# Tuning an antibody against a DUF493 protein

The target is a DUF493 domain-containing protein from Bacteroidota: METDTTEERLTRLLENQQWPLRYMFKFIVPNRDGNVDKVNQLMPSNGKLSYKHTPNLQYVSITCVAQMHSAEEIVGITSRVVAIPGAMAL

The starting antibody Fv, numbered sequentially along each chain, is: VH: QVQLQESGGGLVQPRGSLKLSCAASGFTFSDYSMNWVRQAPGKGLEWVARIENKYDNYATYYADSVRDRFTISRDDSQSMLYLQMNNLKTEDTGIYYCVRVVGGHIMYYWGQGTTLTVSS VL: DIQLTQSPSSLAVSAGEKVTMNCKSSQNLSDEDDESNRLAWYRQKPGQSPKLLIYWALIRKSGVPDRFTGSGSGTDFTLTISSVQAEDLAVYYCKQSSYPPTFGGGTKLEIK

Here is the predicted structure of the unmutated complex.
Amino acid sequence: METDTTEERLTRLLENQQWPLRYMFKFIVPNRDGNVDKVNQLMPSNGKLSYKHTPNLQYVSITCVAQMHSAEEIVGITSRVVAIPGAMAL
Amino acid sequence: QVQLQESGGGLVQPRGSLKLSCAASGFTFSDYSMNWVRQAPGKGLEWVARIENKYDNYATYYADSVRDRFTISRDDSQSMLYLQMNNLKTEDTGIYYCVRVVGGHIMYYWGQGTTLTVSS
Amino acid sequence: DIQLTQSPSSLAVSAGEKVTMNCKSSQNLSDEDDESNRLAWYRQKPGQSPKLLIYWALIRKSGVPDRFTGSGSGTDFTLTISSVQAEDLAVYYCKQSSYPPTFGGGTKLEIK
């Protein structure tokens, strides 16, 4: 039993998809240290971005809806975002 | 590091033409929508034109003040943005900025600008 | 087209003072189902190109000092500088992102 990385798990979930597809990225980051801007800079350039604070204001939920052209693109973006301390992919 | 360098500005007579260029580096140019924004001397900022990336079929958009006189274009193989300006008027005088957006609409990266002067 | 009206057109303050400037939009700038208002603030120092400070009305660009704060929603937006410094001498512009994108007329900040 090997632990799957986020990359490996996403790659398997995206197997057999037809491309291009419209994908929704959703991340939660701590509401500090410019994290919202860090995430936004990593999103696809033509993505539709939006955000909401969690009710306790400690976190920000960031949504990006974009047309994606491969699993590698999605996995690459997700891996860079989750490298931000405290960031989570949903 | 994202870099945008405009060039091609100068002195032109009314009804003349000029082509501006913007050399881009530090990012995958073909993935991004690009804009021109201008600023008349001592005045505020005015959006001029936008060209979308390849995924939106390079669609173009123009401010009413320049429609039918200006043409925005790009060469993705050379990472270049262009603005062909025809039938120039004195009110076209100003600094022209090359702008890369983030998230499709945030004017995040700006060049240093190139100056156009339209004068008799 | 959406018009943005900035006030005041100019002001002068001493270093260390708090500054508030306003941007009023002719139309609501919020999107449904999110907190994003499509309003950004730029600083243009003399002889330089504009630099992004704040976008979505509230989000500070990475590297922008904490003294800069955006607030407001809908049609009324505010940029606040909590303790003005000499390098803040500039013109400040608001900008909205609907089509066509438009800028406010600017607020010129001088340091006494």

Every structure here, and the effect of every substitution, comes from computational prediction rather than measurement.

## The heavy-chain loops and their partners

Problem, step 1: Heavy Ser33 in CDR-H1 hydrogen-bonds to target Asn46, and light Ser36 in CDR-L1 grazes target Ser50 and Tyr51. Can heavy S33N + light S36A be regarded as beneficial for engaging the target?

Solution: Yes, the pair is predicted to be beneficial, and it becomes the parent sequence. Neither new side chain makes much contact, but heavy Gly103 gains a backbone hydrogen bond with target Leu49, and heavy Asp56 trades target Asn46 for a salt bridge with Lys48. The benefit may come from this repositioning.

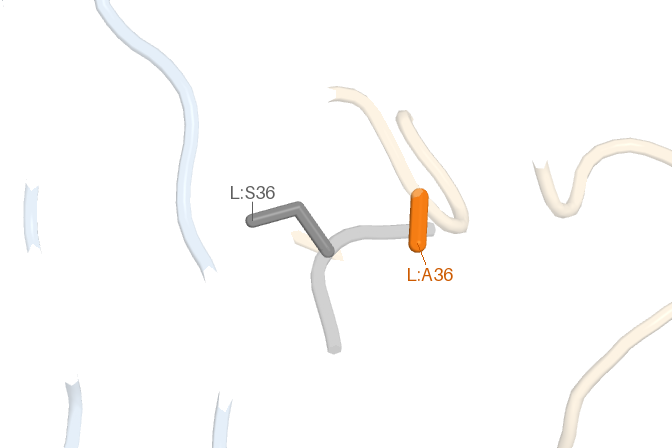
Light S36A, with no target residue near enough to draw; close-ups show old side chains in gray, new ones in orange and target residues in blue. Throughout, dashed lines are the polar contacts of just the one model drawn; some don't hold up in repeat predictions, and the text doesn't count them.

Problem, step 2: Heavy Tyr55 in CDR-H2 rests against target Asn46 and His69. Light Tyr55, a framework residue, hydrogen-bonds to Asp37 and Asn40 on a target helix. If the parent sequence acquires heavy Y55N + light Y55S, which way would binding move?

Solution: Sharply downward, the prediction says, with no reliable pose remaining. Short polar side chains probably cannot replace the reach and surface of two rings, though either loss could dominate.

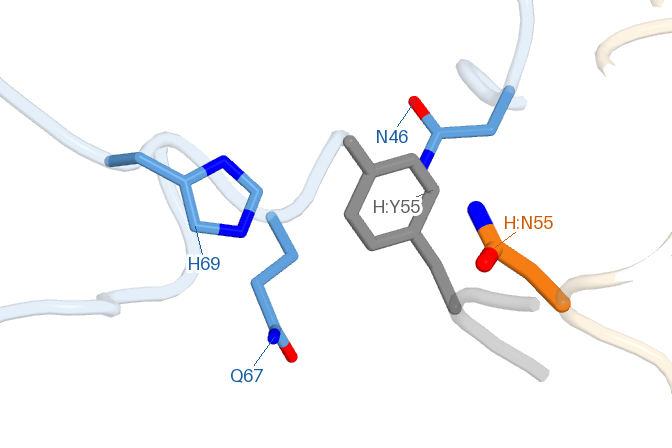
Heavy Y55N with target Asn46, Gln67 and His69.

Problem, step 3: Heavy Gly103 in CDR-H3 pairs with the backbone of target Leu49, and light Ile59 in CDR-L2 leans on target Val36. Is heavy G103S + light I59L harmful or helpful?

Solution: Harmful, by prediction. Light Leu59 still meets Val36, while heavy Ser103 touches Leu49 and hydrogen-bonds to the target Asn40 backbone. The Leu49 backbone pairing and the heavy Asp56 salt bridge disappear, and the new bonds apparently do not compensate.

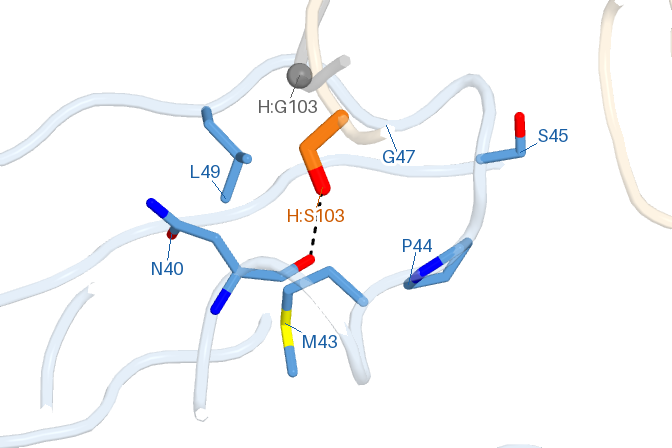
Heavy G103S with target Asn40, Ser45, Gly47 and Leu49.

Problem, step 4: Heavy Asp56 in CDR-H2 forms the salt bridge with target Lys48, while light Asp33 in CDR-L1 only brushes target Lys52. With heavy D56S + light D33I, would the complex be more or less stable?

Solution: Less stable, as modelled. Heavy Ser56 finds no lasting partner, and light Ile33 stays peripheral. Removing two negative charges near target lysines is a plausible cost.

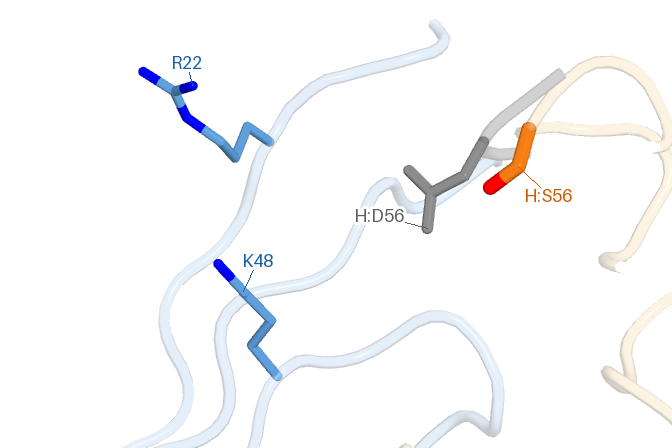
Heavy D56S with target Arg22 and Lys48.

Problem, step 5: Heavy Tyr55 lies against target Asn46 and His69, and light Asp34 skims the target strand from Ser50 to Lys52. Is binding diminished in the heavy Y55F + light D34L variant?

Solution: Yes, predicted binding is diminished. Heavy Phe55 keeps only His69, and light Leu34 settles against target Leu49. The Lys48 salt bridge and Leu49 backbone pairing are lost, perhaps outweighing the added hydrophobic contact.

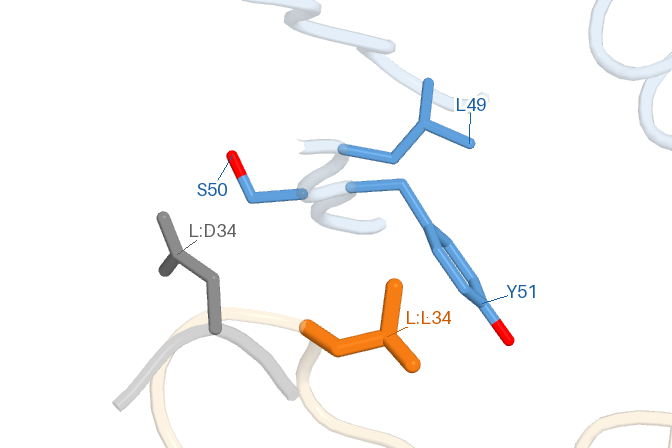
Light D34L with target Leu49, Ser50 and Tyr51.

Problem, step 6: Heavy Asp31 in CDR-H1 touches target Ser45, and heavy Asp56 pairs with target Lys48. Does heavy D31L + D56W benefit engagement of the target?

Solution: No, it is predicted to be detrimental. Heavy Leu31 bonds to Ser45 through its backbone, and heavy Trp56 lies against target Asn46 and Gln67. A bulky ring on these polar residues seems a poor exchange for a charge pair.

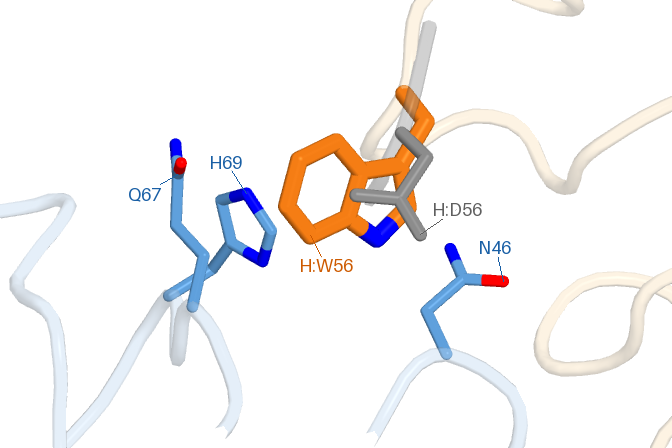
Heavy D56W with target Asn46, Gln67 and His69.

## Around CDR-H3 and the interface rim

Problem, step 7: Heavy Val102 hardly reaches target Gln41, and heavy Gly103 contacts target Leu49 through its backbone. Which direction would binding take with heavy V102M + G103A?

Solution: Upward, according to the prediction, and this is the new parent sequence. Heavy Met102 lies along target Asn40 and Gln41, while heavy Ala103 nestles against target Ser45, Gly47 and Leu49. Heavy Asn33, Val101 and Ala103 all make backbone hydrogen bonds to Ser45. The pair probably fills the space between the target's helix and loop better, even though the heavy Asp56 salt bridge is lost.

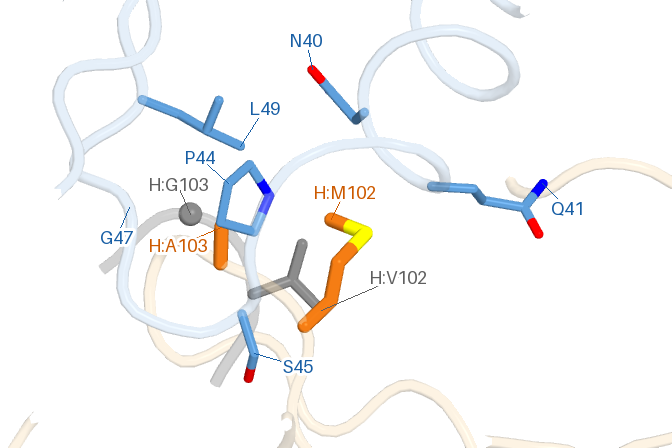
Heavy V102M + G103A with target Asn40, Gln41, Ser45, Gly47 and Leu49.

Problem, step 8: Light Asp33 now has a backbone hydrogen bond with target Lys52, and light Arg60 in CDR-L2 grazes target Asp37. Does light D33E + R60T help or harm?

Solution: Neither, as computed, so the parent sequence stays. The longer light Glu33 forms a salt bridge with target Lys48, and light Thr60 remains marginal. Heavy Asn33 and Val101 release target Ser45, possibly cancelling any gain.

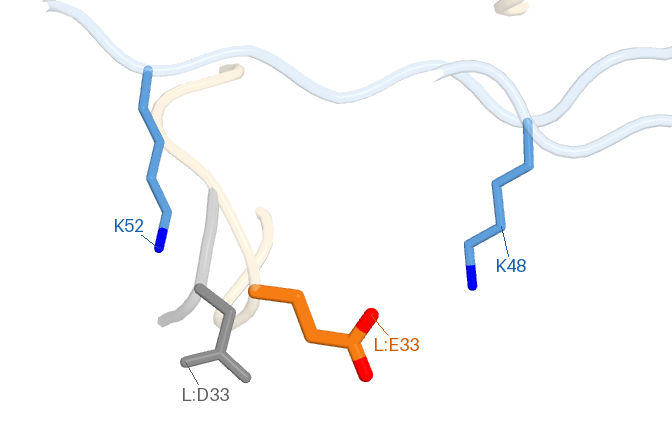
Light D33E with target Lys48 and Lys52.

Problem, step 9: Heavy Tyr55 sits against target His69, and heavy Met102 against target Asn40 and Gln41. Would heavy Y55L + M102D make the complex more or less stable?

Solution: Less stable, in the prediction. Heavy Leu55 retains His69. Heavy Asp102 hydrogen-bonds to Gln41, but heavy Tyr108 loses its own bond to that residue. A short, charged side chain likely cannot cover the helix as methionine does, though losing the tyrosine may also matter.

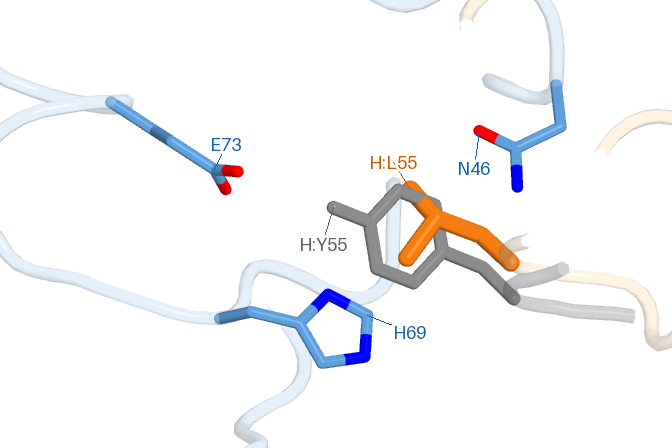
Heavy Y55L with target Asn46, His69 and Glu73.

Problem, step 10: Heavy Asp31 now sits near the like charge of target Glu73, and light Ile59 touches target Val36. Does heavy D31G + light I59V diminish binding?

Solution: No, predicted binding is about the same, and the parent sequence is retained. Heavy Gly31 just brushes target Ser45, while light Val59 meets both Val36 and Tyr51. The repulsion may be minor, and valine preserves isoleucine's branched, hydrophobic character.

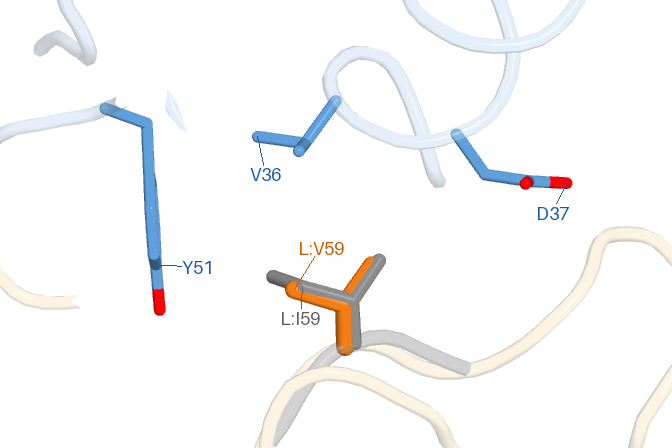
Light I59V with target Val36, Asp37 and Tyr51.

Problem, step 11: Heavy Asp31 is close to target Glu73, and light Ser62 in CDR-L2 bonds to target Asp37 through both backbone and hydroxyl. Can heavy D31E + light S62A be considered beneficial?

Solution: No, it is predicted to be inconsequential and is not kept. Heavy Glu31 makes a backbone bond to target Ser45, and light Ala62 keeps the backbone bond to Asp37. The serine hydroxyl looks dispensable.

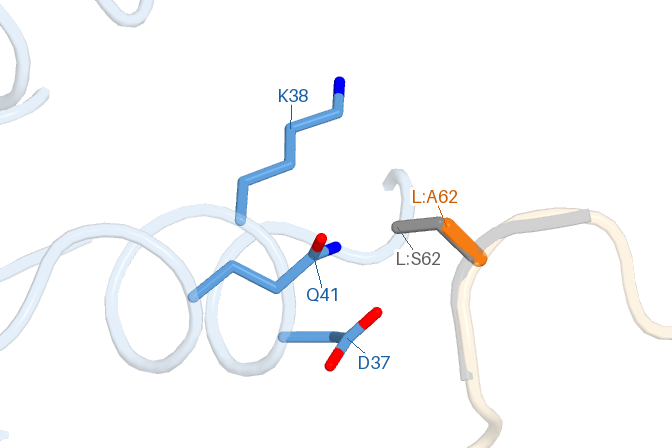
Light S62A with target Asp37, Lys38 and Gln41.

Problem, step 12: Heavy Ala103 fits against target Ser45, Gly47 and Leu49. Light Asp34 touches target Ser50 and bonds to the Tyr51 backbone. Where would heavy A103V + light D34N move binding?

Solution: Probably nowhere; the prediction stays flat and the parent sequence stands. Heavy Val103 also reaches target Met43 and Pro44 but gives up its backbone bond with Ser45. Light Asn34 adds a bond to the Leu49 backbone. Gains and losses seem to balance.

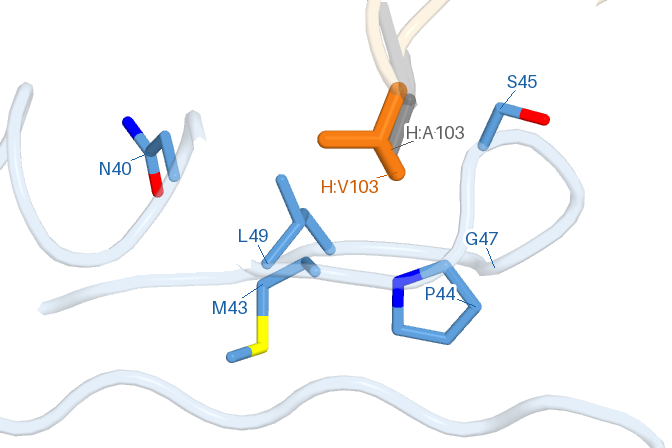
Heavy A103V with target Met43, Pro44, Ser45, Gly47 and Leu49.

Problem, step 13: Heavy Val101 bonds through its backbone to target Ser45, and heavy Met102 covers target Asn40 and Gln41. Is heavy V101A + M102V harmful or helpful?

Solution: Harmful, as modelled. Heavy Ala101 scarcely meets Ser45, and heavy Val102 has no consistent contact. Shortening both side chains probably loosens the fit of CDR-H3.

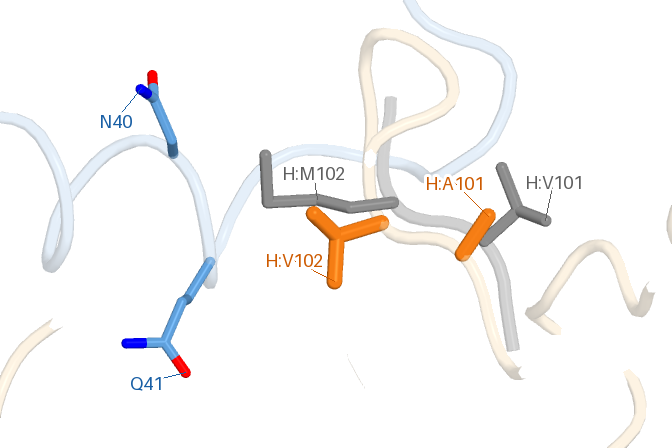
Heavy V101A + M102V with target Asn40 and Gln41.

## The light chain along the helix and strand

Problem, step 14: Light Asp33 has its backbone bond with target Lys52, and light Tyr55 hydrogen-bonds to target Asp37 and Asn40. Would the complex be more or less stable with light D33Y + Y55H?

Solution: Much less stable, by prediction. Light Tyr33 makes no lasting contact. Light His55 touches both helix residues but bonds only to Asp37, and light Trp56 loses contact with Asn40. Together with step 2, this suggests that tyrosine's reach matters, although neither step changes it alone.

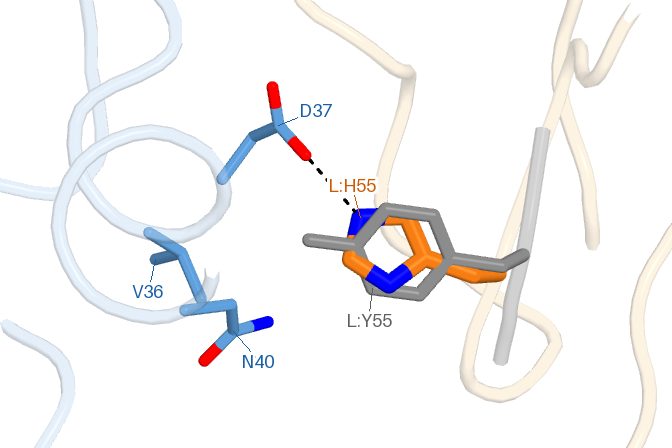
Light Y55H with target Val36, Asp37 and Asn40.

Problem, step 15: Light Asp33 bonds to target Lys52, and light Ile59 rests on target Val36. Is binding diminished by light D33P + I59L?

Solution: Yes, predicted binding is greatly diminished. Light Pro33 loses the Lys52 contact, light Leu59 shifts to target Tyr51, and light Asp34 leaves target Ser50. Proline restricts the backbone and may distort CDR-L1, but I59L also appears in the unfavorable step 3 and could share the blame.

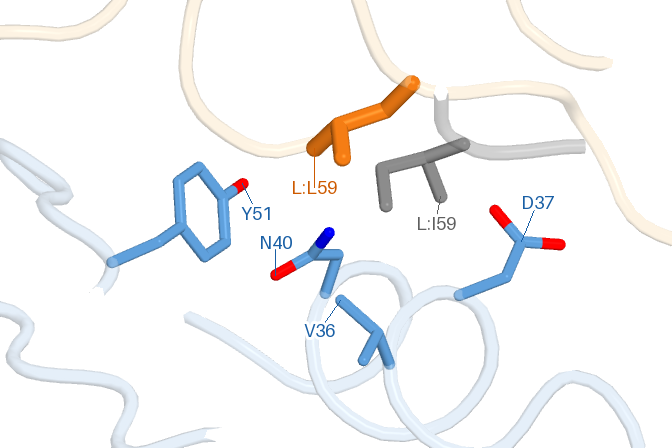
Light I59L with target Val36, Asp37, Asn40 and Tyr51.

Problem, step 16: Light Asp33 bonds to target Lys52, while light Trp56 in CDR-L2 spans target Asn40, Leu49 and Tyr51. Is light D33Q + W56M beneficial for engagement?

Solution: Yes, the prediction finds it beneficial, making it the parent sequence. Light Gln33 only grazes Lys52. Light Met56 keeps Leu49 and Tyr51 and adds a backbone hydrogen bond to Tyr51. Light Ala36 now meets target Ser50, light Tyr55 presses against Asn40, and heavy Gly104 pairs with the target Gly47 backbone. A slimmer, flexible side chain may let the surfaces settle closer.

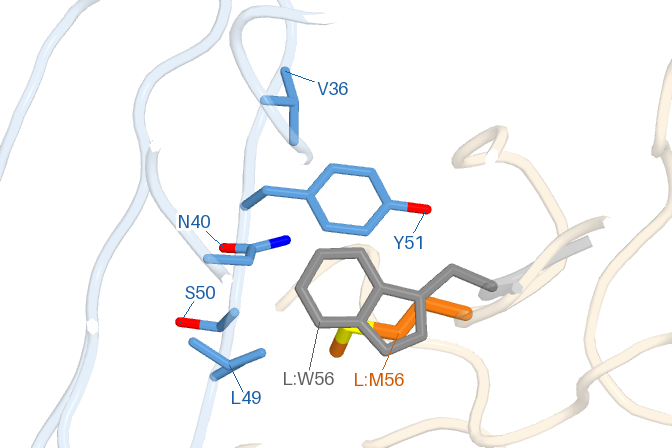
Light W56M with target Asn40, Leu49, Ser50 and Tyr51.

Problem, step 17: Neither heavy Ile106 in CDR-H3 nor light Arg38 in CDR-L1 contacts the target consistently. Which way would heavy I106L + light R38Y move binding?

Solution: Downward, as computed. Heavy Leu106 stays out of contact, and light Tyr38 bonds to the target Leu49 backbone. However, heavy Asn33 and Val101 release target Ser45, and light Glu35 no longer lies against target Lys52. The original residues may support the loops indirectly.

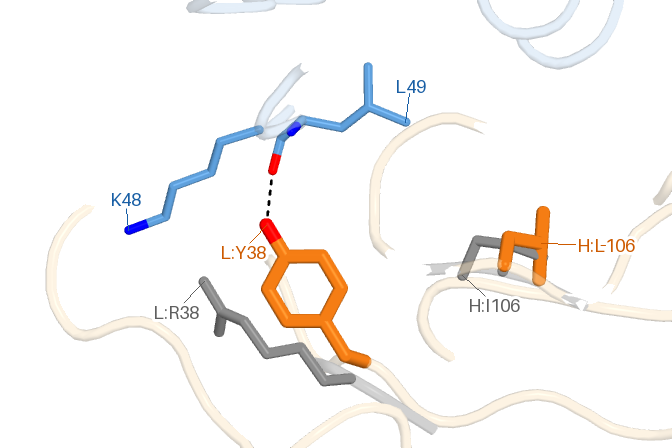
Heavy I106L + light R38Y with target Lys48 and Leu49.

Problem, step 18: Light Gln33 brushes target Lys52. Light Glu35 lies against target Tyr51 and Lys52 and bonds to both backbone and side chain of His53. Is light Q33D + E35D helpful or harmful?

Solution: Neither, in the prediction, so the parent sequence stays. Light Asp33 regains its Lys52 bond, and light Asp35 preserves both His53 bonds. Since restoring Asp33 has no evident cost here, W56M is the likelier source of the gain in step 16.

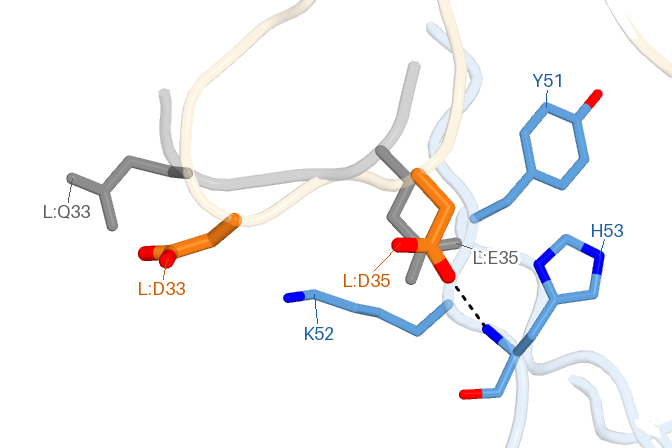
Light Q33D + E35D with target Tyr51, Lys52 and His53.

## The whole interface

The best design comes from step 16 and carries heavy S33N + V102M + G103A with light D33Q + S36A + W56M. Its predicted binding is far better than the starting antibody's, with moderate confidence in the modelled interface.

Its sequence is: VH: QVQLQESGGGLVQPRGSLKLSCAASGFTFSDYNMNWVRQAPGKGLEWVARIENKYDNYATYYADSVRDRFTISRDDSQSMLYLQMNNLKTEDTGIYYCVRVMAGHIMYYWGQGTTLTVSS VL: DIQLTQSPSSLAVSAGEKVTMNCKSSQNLSDEQDEANRLAWYRQKPGQSPKLLIYMALIRKSGVPDRFTGSGSGTDFTLTISSVQAEDLAVYYCKQSSYPPTFGGGTKLEIK

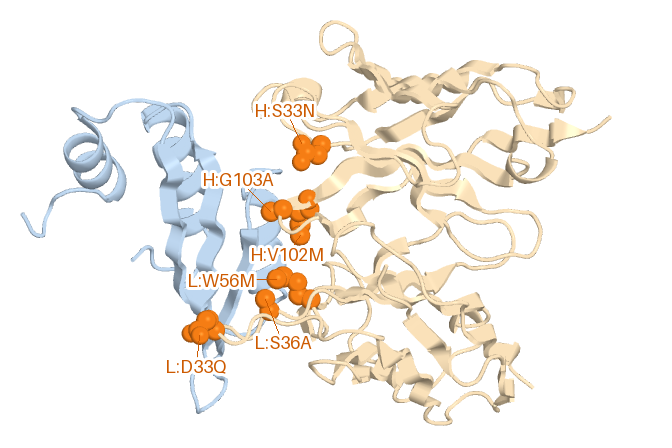
The final complex, with the target in pale blue, the antibody in pale orange and side chains that differ from the start as orange spheres.

On the target helix, the predictions favor tyrosines at light 55 and heavy 108 to hydrogen-bond with Asp37, Asn40 and Gln41, alongside a long, uncharged methionine at heavy 102. Against the target's Ser45 to Gly47 loop, they favor backbone hydrogen bonds and a small hydrophobic residue, alanine or valine, at heavy 103.

Along the target strand, they favor methionine at light 56 against Leu49 and Tyr51, and isoleucine or valine at light 59 between Val36 and Tyr51. CDR-L1 does well staying polar, with an acid at light 35 for target His53 and light Asp31 paired with target Lys48.

The predictions disfavor variants that replace either Tyr55, shorten heavy Met102, put leucine at light 59, or place hydrophobic residues or proline at light 33 or 34. Every substitution is tested in a pair, so these preferences for individual positions remain inferences.